# Designing a helical minibinder for a helicase associated domain

The site on this target, a helicase associated domain-containing protein from Actinomycetes, poses a mixed chemical problem. Its loops present tryptophans and prolines that invite nonpolar cover, but among them lie acidic side chains, arginine and exposed backbone groups. A binder has to cover the rings without stranding their polar neighbours.

Target sequence: MVAEWVSFNVIDTERQDWARGWAKLKEYVEREGHARVPYGHREGATPLGQWVAEQRRAFTAGEMNGLRARRLEQLGMVWSLADKRFQENLEAARAYYEEHWTLWAPRTAAMLDRPVGQWLSNLRRPGALDGHPEWKTALEAVDGDWNPSWPAAWQRH

Starting binder: QPSPEFLRKFSIAAADIIALALEEFADHRRRNNADGDSEEEVEAELRPYLDVAEELIQRKARQKLAQ

A model of the two together, with the target as the first chain:
């Protein structure tokens, strides 16, 4: 009884708060053209930057229902700036492979106005793909030999 | 029989693979301050890098010819 009353009122308030955040984000996007809200930004009385950060955290934790995720995506929500940047550079890497048949691009190589050679060099650094098994899988799907093992490097270090 | 287009694409890949191997070799020598090596020592240290490149080039040929 008391637990049911608390659950009902908390759920109803949460639905109203979410709808308010979404509407404020829509106002921001209509004005600014993107959903990259600075963390400290307030849209009127709404702490919109913090609200958006909470949505990203909930999505990453697998705690966001699919309807809410789709509604935020329709406003241009980017769940991870790192993942967006990775996908953009991966598109350039795919285009590079199409023309060159290898991801062994020199550091100065560019494709689609992106520095694909330097980007790949950065990803070959130890620890660069830590926490991103999906990035490793995506690179291997383009070129299974993209990250060479250099015998002199392991012999000297 | 490989087409002229295949040979052209394959040559592009081979050139890139060799160029990257040489970049990595040069970086390795810079990190290890190897300026004083004889020509014979340089060639011996380079060979494993070129062997990796050659193996990859041959693997690329087998992969693309099977398609």
């Amino acid at each position: 009884m008391v637990a049911e009353w608390v659950s009902f009122n908390v759920i109803d308030t949460e639905r109203q708060d979410w709808a308010r955040g979404w509407a404020k984000l829509k106002e921001y996007v209509e004005r600014e053209g993107h959903a990259r809200v600075p963390y400290g930004h307030r849209e009127g009385a709404t702490p919109l930057g913090q609200w958006v950060a909470e949505q990203r955290r909930a999505f990453t934790a697998g705690e966001m229902n699919g309807l809410r995720a789709r509604r935020l995506e329709q406003l241009g929500m980017v769940w991870s700036l790192a993942d967006k940047r990775f996908q953009e550079n991966l598109e350039a890497a795919r285009a590079y492979y199409e023309e060159h048949w290898t991801l062994w691009a020199p550091r100065t190589a560019a494709m689609l106005d992106r520095p694909v050679g330097q980007w790949l060099s950065n990803l070959r650094r130890p620890g660069a793909l830590d926490g991103h098994p999906e990035w490793k899988t995506a690179l291997e799907a383009v070129d299974g030999d993209w990250n060479p093992s250099w015998p002199a490097a392991w012999q000297r270090h | 029989q490989p087409s002229p287009e295949f040979l052209r694409k394959f040559s592009i890949a081979a050139a890139d693979i060799i160029a990257l191997a040489l970049e990595e070799f040069a970086d390795h020598r810079r990190r290890n301050n190897a300026d004083g090596d004889s020509e014979e020592e340089v060639e011996a240290e380079l060979r494993p890098y070129l062997d990796v490149a050659e193996e990859l080039i041959q693997r690329k040929a087998r992969q693309k010819l099977a398609q």

All structures and binding effects described here are computed predictions, not measurements.

The binder has 67 residues and meets the target with two helices. Residues numbered up to 67 below are the binder's, and those from 96 onward are the target's. Helix 1 runs past H100, W101, W104, P106 and R107, while helix 2 reaches W150, D145, D143 and Y97. Each variant is made from the best design so far, called the baseline, and compared with it.

## A21→W, E24→M, D27→M

All three positions lie on helix 1. A21 and E24 rest against W150, and E24 and D27 form salt bridges with R107.

The binder bearing these edits is predicted to engage the target far less tightly than the baseline does, with no reliable pose. Tryptophan may be too large for the space beside W150, and the methionines remove two of R107's acidic partners. The edits are dropped.

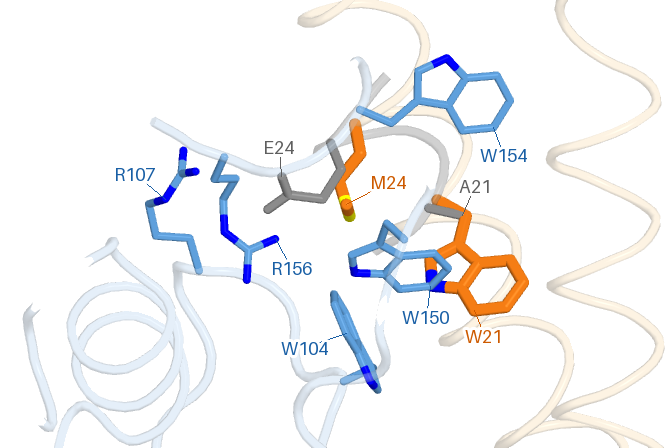
E24→M and A21→W near target W104, R107 and W150, with old side chains gray, new ones orange and target residues blue. Only one of the repeated predictions is pictured each time, with dashes for its possible hydrogen bonds; some don't hold up in repeat predictions, and the text doesn't count them.

## I12→P, E24→A, R31→Y

On helix 1, I12 leans on H100, E24 touches R107 and W150, and R31 has no lasting contact.

Bearing these substitutions, the binder is expected to bind much less strongly, and its position becomes uncertain. Proline is the natural suspect, since it lacks the backbone NH that a helix needs, though its effect is not isolated.

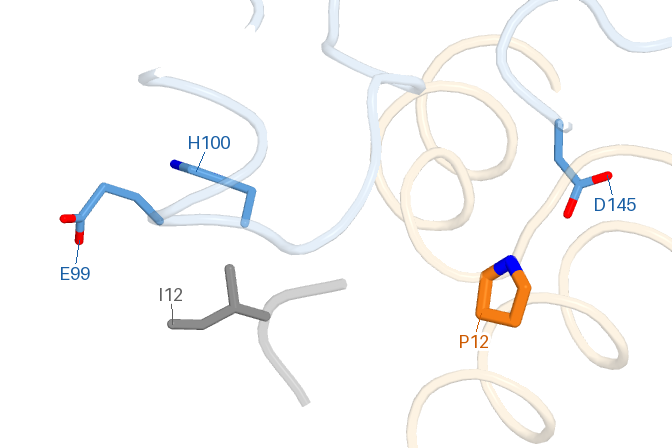
I12→P near target E99 and H100, with the variant laid onto the baseline pose.

## F10→Y, A21→V, K64→E

F10 grazes W101 and A21 touches W150. Near the end of helix 2, K64 lies against W101 and hydrogen bonds to Y97.

These edits leave the predicted hold far looser, without a dependable binding mode. Branched valine may crowd W150, while glutamate cannot donate lysine's hydrogen bond and brings negative charge to an already acidic region.

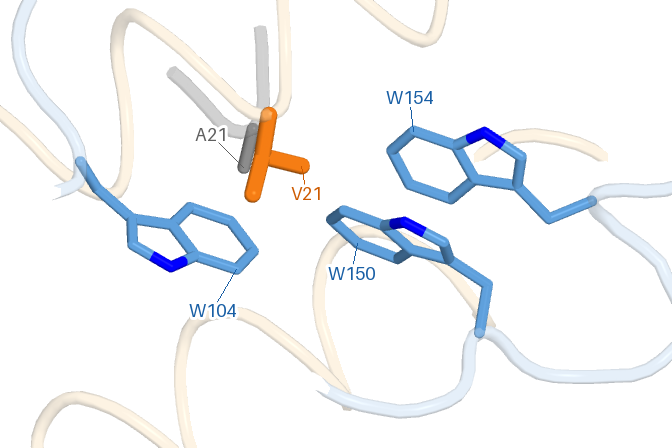
A21→V with target W104, W150 and W154.

## A13→F, I17→A, K60→P

On helix 1, A13 touches W101 and makes a backbone hydrogen bond with H100, and I17 covers T102 and W104. On helix 2, K60 lies along W101, bonds to its backbone and pairs with D143.

The combination seems to hurt predicted binding badly, and no clear pose emerges. Each edit is a plausible cause: phenylalanine adds bulk where the backbones meet, alanine uncovers W104, and proline removes a charge while straining helix 2.

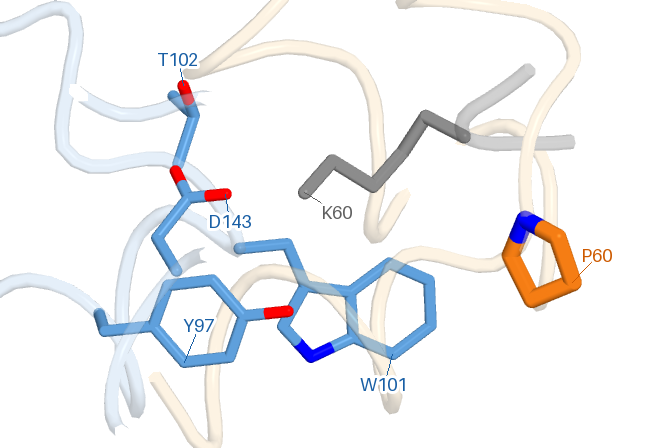
K60→P near target Y97, W101 and D143, with the variant laid onto the baseline pose.

## K9→Q, D16→N, E23→Y

These are polar contacts along helix 1. K9 touches W101 and bonds to the E98 backbone. D16 touches T102 and bonds to Y96 and H100. E23 rests on P106 and holds R107 by both backbone and side chain.

This variant is modelled to engage the target far less tightly than the baseline, and in a different pose. Q9 now brushes P151, N16 lies on W104 and P148, and Y23 covers A105 and P106. The lost polar bonds probably help to fix the helix in register.

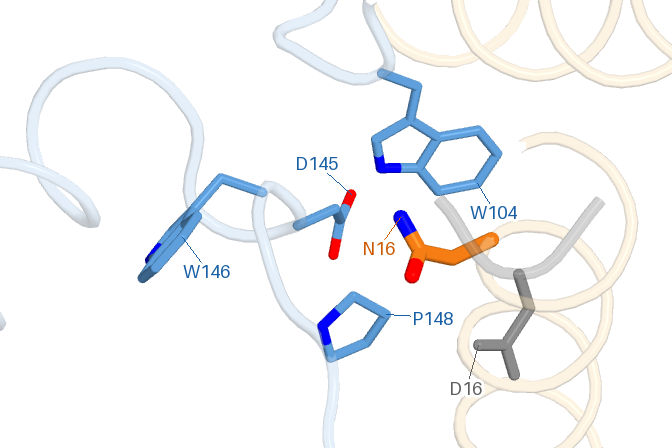
D16→N near target W104 and P148, with the old binder laid onto the new pose.

## K9→R, E23→K, K64→R

K9 and K64 both touch W101, bonding to the E98 backbone and Y97 respectively. E23 pairs with R107.

With these substitutions, computed binding is much weaker and the binder has no settled placement. The arginines preserve charge, but K23 would set a positive group beside R107, making repulsion the simplest explanation.

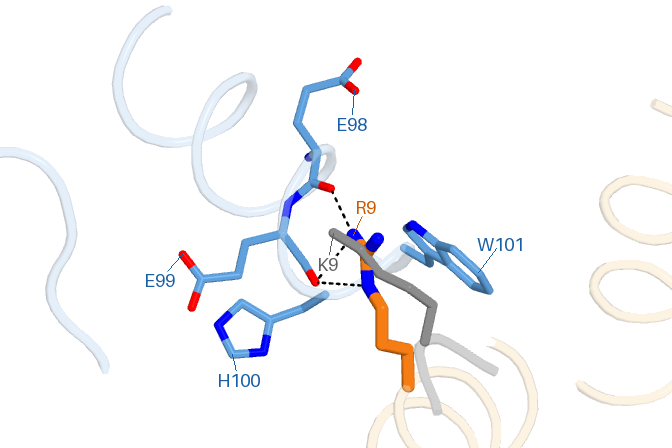
K9→R with target E98, E99, H100 and W101.

## N32→Q, K60→H, K64→V

N32, on helix 1, only skims R156. K60 and K64 both lie against W101, with polar links to D143 and Y97 respectively.

The edits leave the modelled hold far looser, and the pose is unresolved. Histidine is shorter than lysine and mostly neutral, and valine's side chain cannot hydrogen bond, so helix 2 probably loses both polar links.

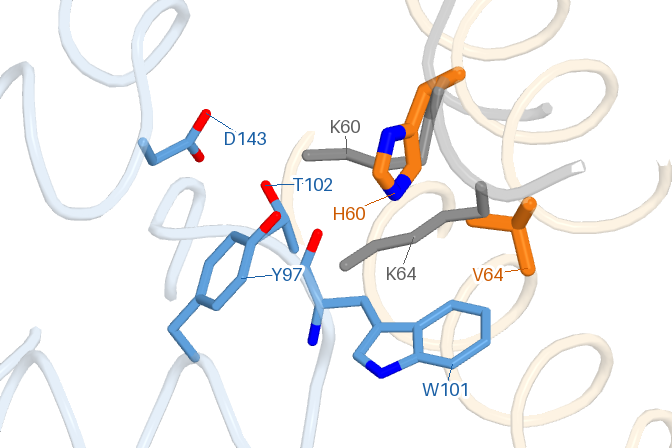
K60→H and K64→V near target Y97, W101 and D143, with the variant laid onto the baseline pose.

## E23→D, N32→L, R59→L

E23 contacts P106 and R107, N32 is marginal at R156, and R59 on helix 2 forms a salt bridge with D145.

The change appears to hurt greatly, leaving no trustworthy predicted pose. Aspartate keeps the charge but may fall short of the R107 backbone, and leucine cannot pair with D145.

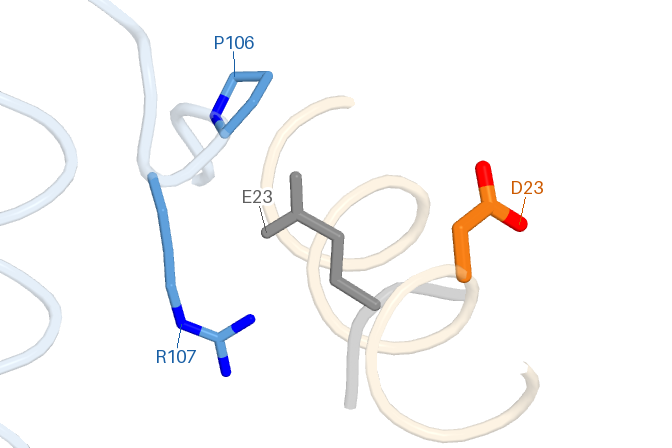
E23→D near target P106 and R107, with the variant laid onto the baseline pose.

## A19→S, L20→V, K60→R

On helix 1, A19 has no lasting contact and L20 rests on W104. K60 engages W101 and D143.

The binder bearing these edits is predicted to engage the target more tightly than the baseline does. S19 touches P106, and V20 meets W104, A105 and P106. R60 keeps the W101 backbone bond, pairs with both D143 and D145, and bonds to Y97. D16 also reaches P106, while A13 slips off W101.

Arginine's broad guanidinium can serve several acceptors at once, and the shorter valine may let helix 1 settle against the loop. The credit cannot be divided, and all three edits enter the baseline.

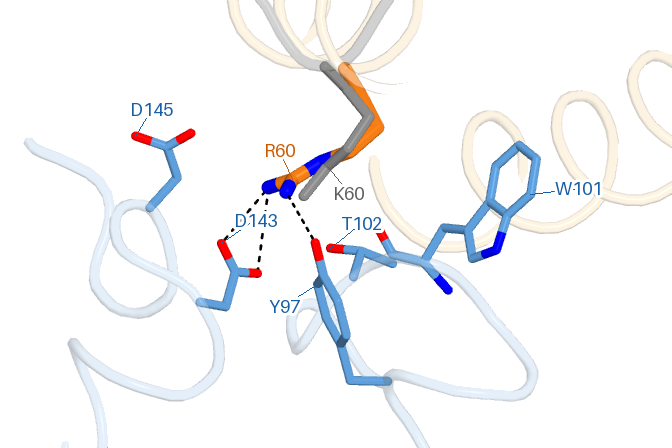
K60→R with target Y97, W101, D143 and D145.

## A21→R, E45→D, A53→H

A21 touches W150. On helix 2, E45 makes no regular contact and A53 grazes W104.

Bearing these substitutions, the binder is expected to bind far less strongly, with no convincing pose. Both alanines give way to much larger polar residues beside tryptophans. This is the third enlargement of position 21 to accompany a large loss, which suggests limited room there.

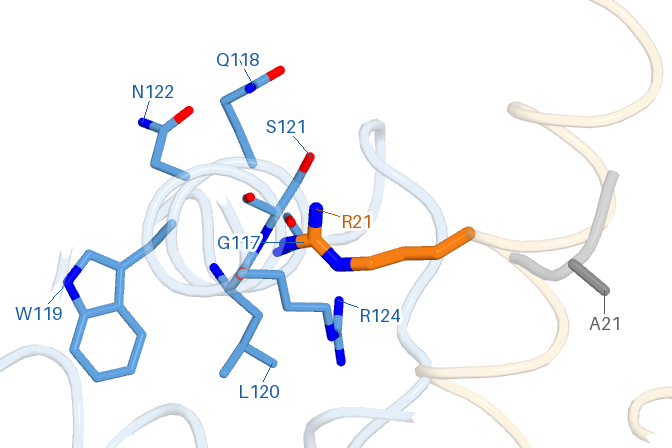
A21→R near target Q118, S121 and R124, with the variant laid onto the baseline pose.

## E23→A, H28→Y, Y49→F

In this baseline, E23 lies against P106 and R107 and bonds to the R107 backbone. H28 on helix 1 is free of the target, and Y49 on helix 2 rests on W150.

These edits leave the predicted hold looser. A23 loses contact, and Y28 and F49 both lie on W154. A21 and F49 no longer cover W150, and R60 loses Y97. The new aromatic contacts, with A13 reaching W101 and V52 reaching W104, apparently do not repay those losses.

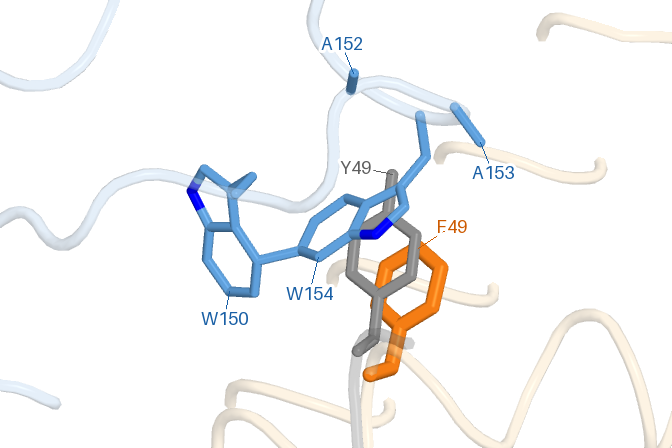
Y49→F with target W150 and W154.

## E23→W, E24→I, R31→I

E23 holds the R107 backbone, E24 now touches only W150, and R31 has no regular partner.

The change seems to hurt predicted binding severely, and the pose is indeterminate. Tryptophan cannot replace glutamate as a hydrogen bond acceptor, and branched isoleucine may fit poorly beside W150.

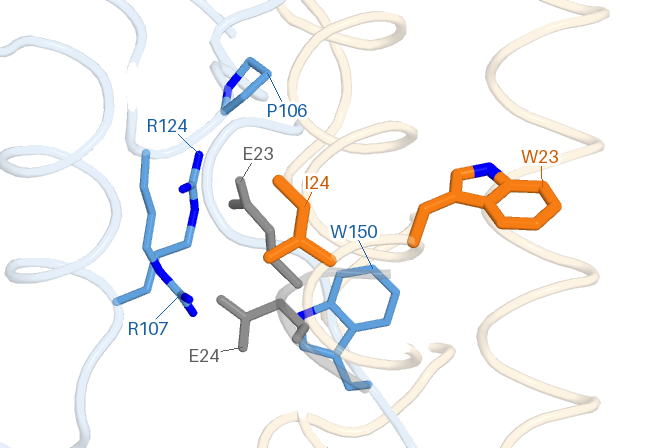
E23→W and E24→I near target P106, R107 and W150, with the variant laid onto the baseline pose.

## A13→V, D16→E, E23→K

A13 now only skirts H100, W101 and T102. D16 bonds to Y96 and H100 and touches P106, and E23 engages R107.

This variant is computed to engage the target far less tightly than the baseline. V13 reaches W101, but the longer E16 keeps only the H100 bond, and K23 places its positive charge close to R107. Despite small gains elsewhere, I12 leaves H100, V20 leaves A105 and R60 loses Y97. Repulsion and an overlong acid probably both contribute.

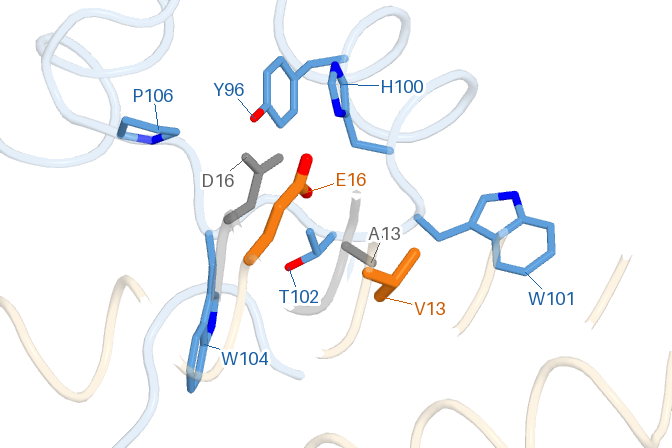
D16→E and A13→V with target Y96, H100, W101 and P106.

## F10→L, E24→G, D37→L

F10 grazes W101 and E24 rests on W150. D37, in the loop between the helices, has no lasting contact.

Bearing these substitutions, the binder is predicted to bind more strongly. L10, G24 and L37 only brush W101, W150 and R156 respectively. K9 gains a bond to the E99 backbone, while R60 loses its bond to Y97.

These contacts do not clearly explain the gain. They do show that E24 is dispensable here, so its removal alone is a poor explanation for the earlier losses. All three edits join the baseline.

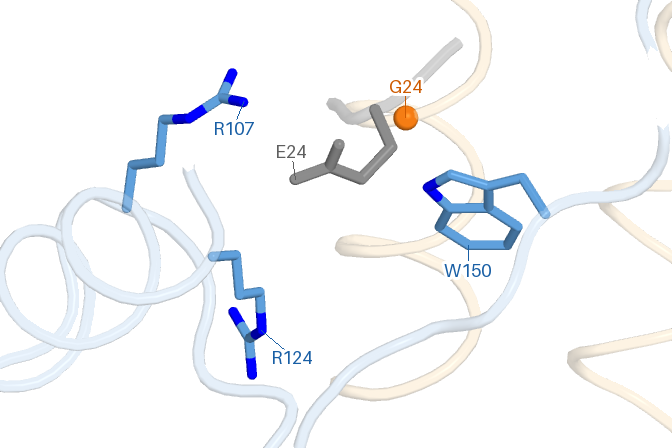
E24→G with target R107, R124 and W150.

## F6→H, R59→K, K64→E

F6, early in helix 1, covers W101. R59 pairs with D145, and K64 lies against Y97 and W101 while bonding to Y97.

The edits leave the modelled hold far looser. H6 and E64 still touch W101 and K59 still pairs with D145, but position 64 loses Y97 and K9 loses E99. Charge reversal at 64 is a likely contributor, although histidine also gives W101 a smaller, more polar partner.

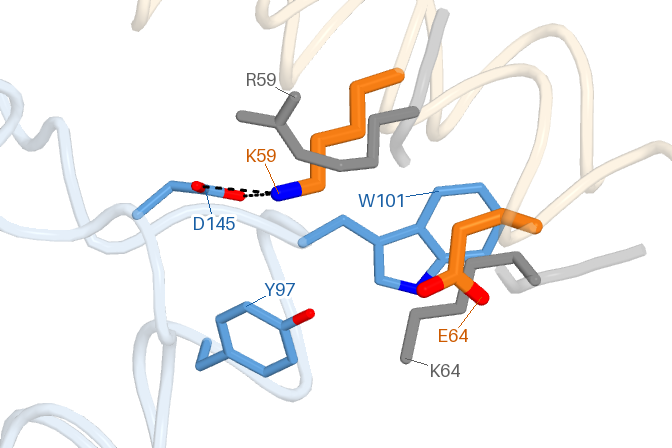
K64→E and R59→K with target Y97, W101 and D145.

## D16→R, V20→F, K64→H

D16 bonds to Y96 and H100, V20 fits against W104, A105 and P106, and K64 engages Y97 and W101.

The change seems to hurt predicted binding. R16 keeps the Y96 bond but merely touches H100. F20 stays on W104 and turns toward R124, P148 and W150, and H64 retains only W101. R60 regains Y97, and L10 and V52 add contacts, but I12 leaves H100, S19 leaves P106 and E23 loses its backbone bond. The larger side chains may lift helix 1 off the loop.

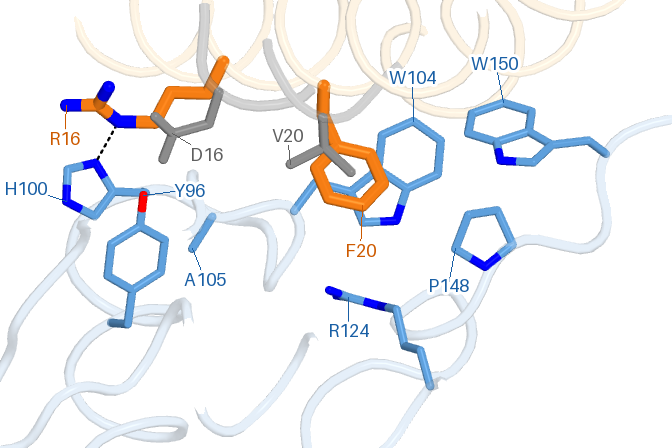
V20→F and D16→R with target Y96, H100, W104 and W150.

## What the predictions favor at this site

The best design carries F10→L, A19→S, L20→V, E24→G, D37→L and K60→R. It is predicted to bind far better than the starting binder, with a confidently modelled interface.

Final binder: QPSPEFLRKLSIAAADIISVALEGFADHRRRNNADGLSEEEVEAELRPYLDVAEELIQRRARQKLAQ

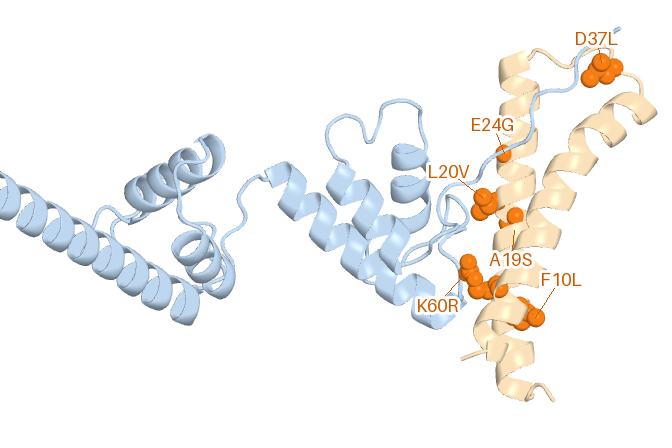
The final complex, with the target pale blue, the binder pale orange and side chains that differ from the start as orange spheres.

Because edits always come in threes, these preferences are inferences. The predictions favor nonpolar cover for the target's tryptophans: F6 on W101, I17, V20 and L56 on W104, and A21, Y49 and V52 on W150. Compact residues suit positions 19 to 21, and position 24 needs no side chain.

Polar contacts appear to set the register. Helix 1 uses lysine at 9 for the E98 and E99 backbone, aspartate at 16 for Y96 and H100, and glutamate at 23 and aspartate at 27 for R107. Helix 2 needs long basic side chains: R59 for D145, R60 for D143, D145 and the W101 backbone, and K64 for Y97.

Every variant that replaces D16, A21, E23 or K64 is predicted to bind less well, even when the replacement is conservative. The predictions also argue against proline within the helices, positive charge facing R107, negative charge at 64, and extra aromatic contact gained at the expense of these hydrogen bonds.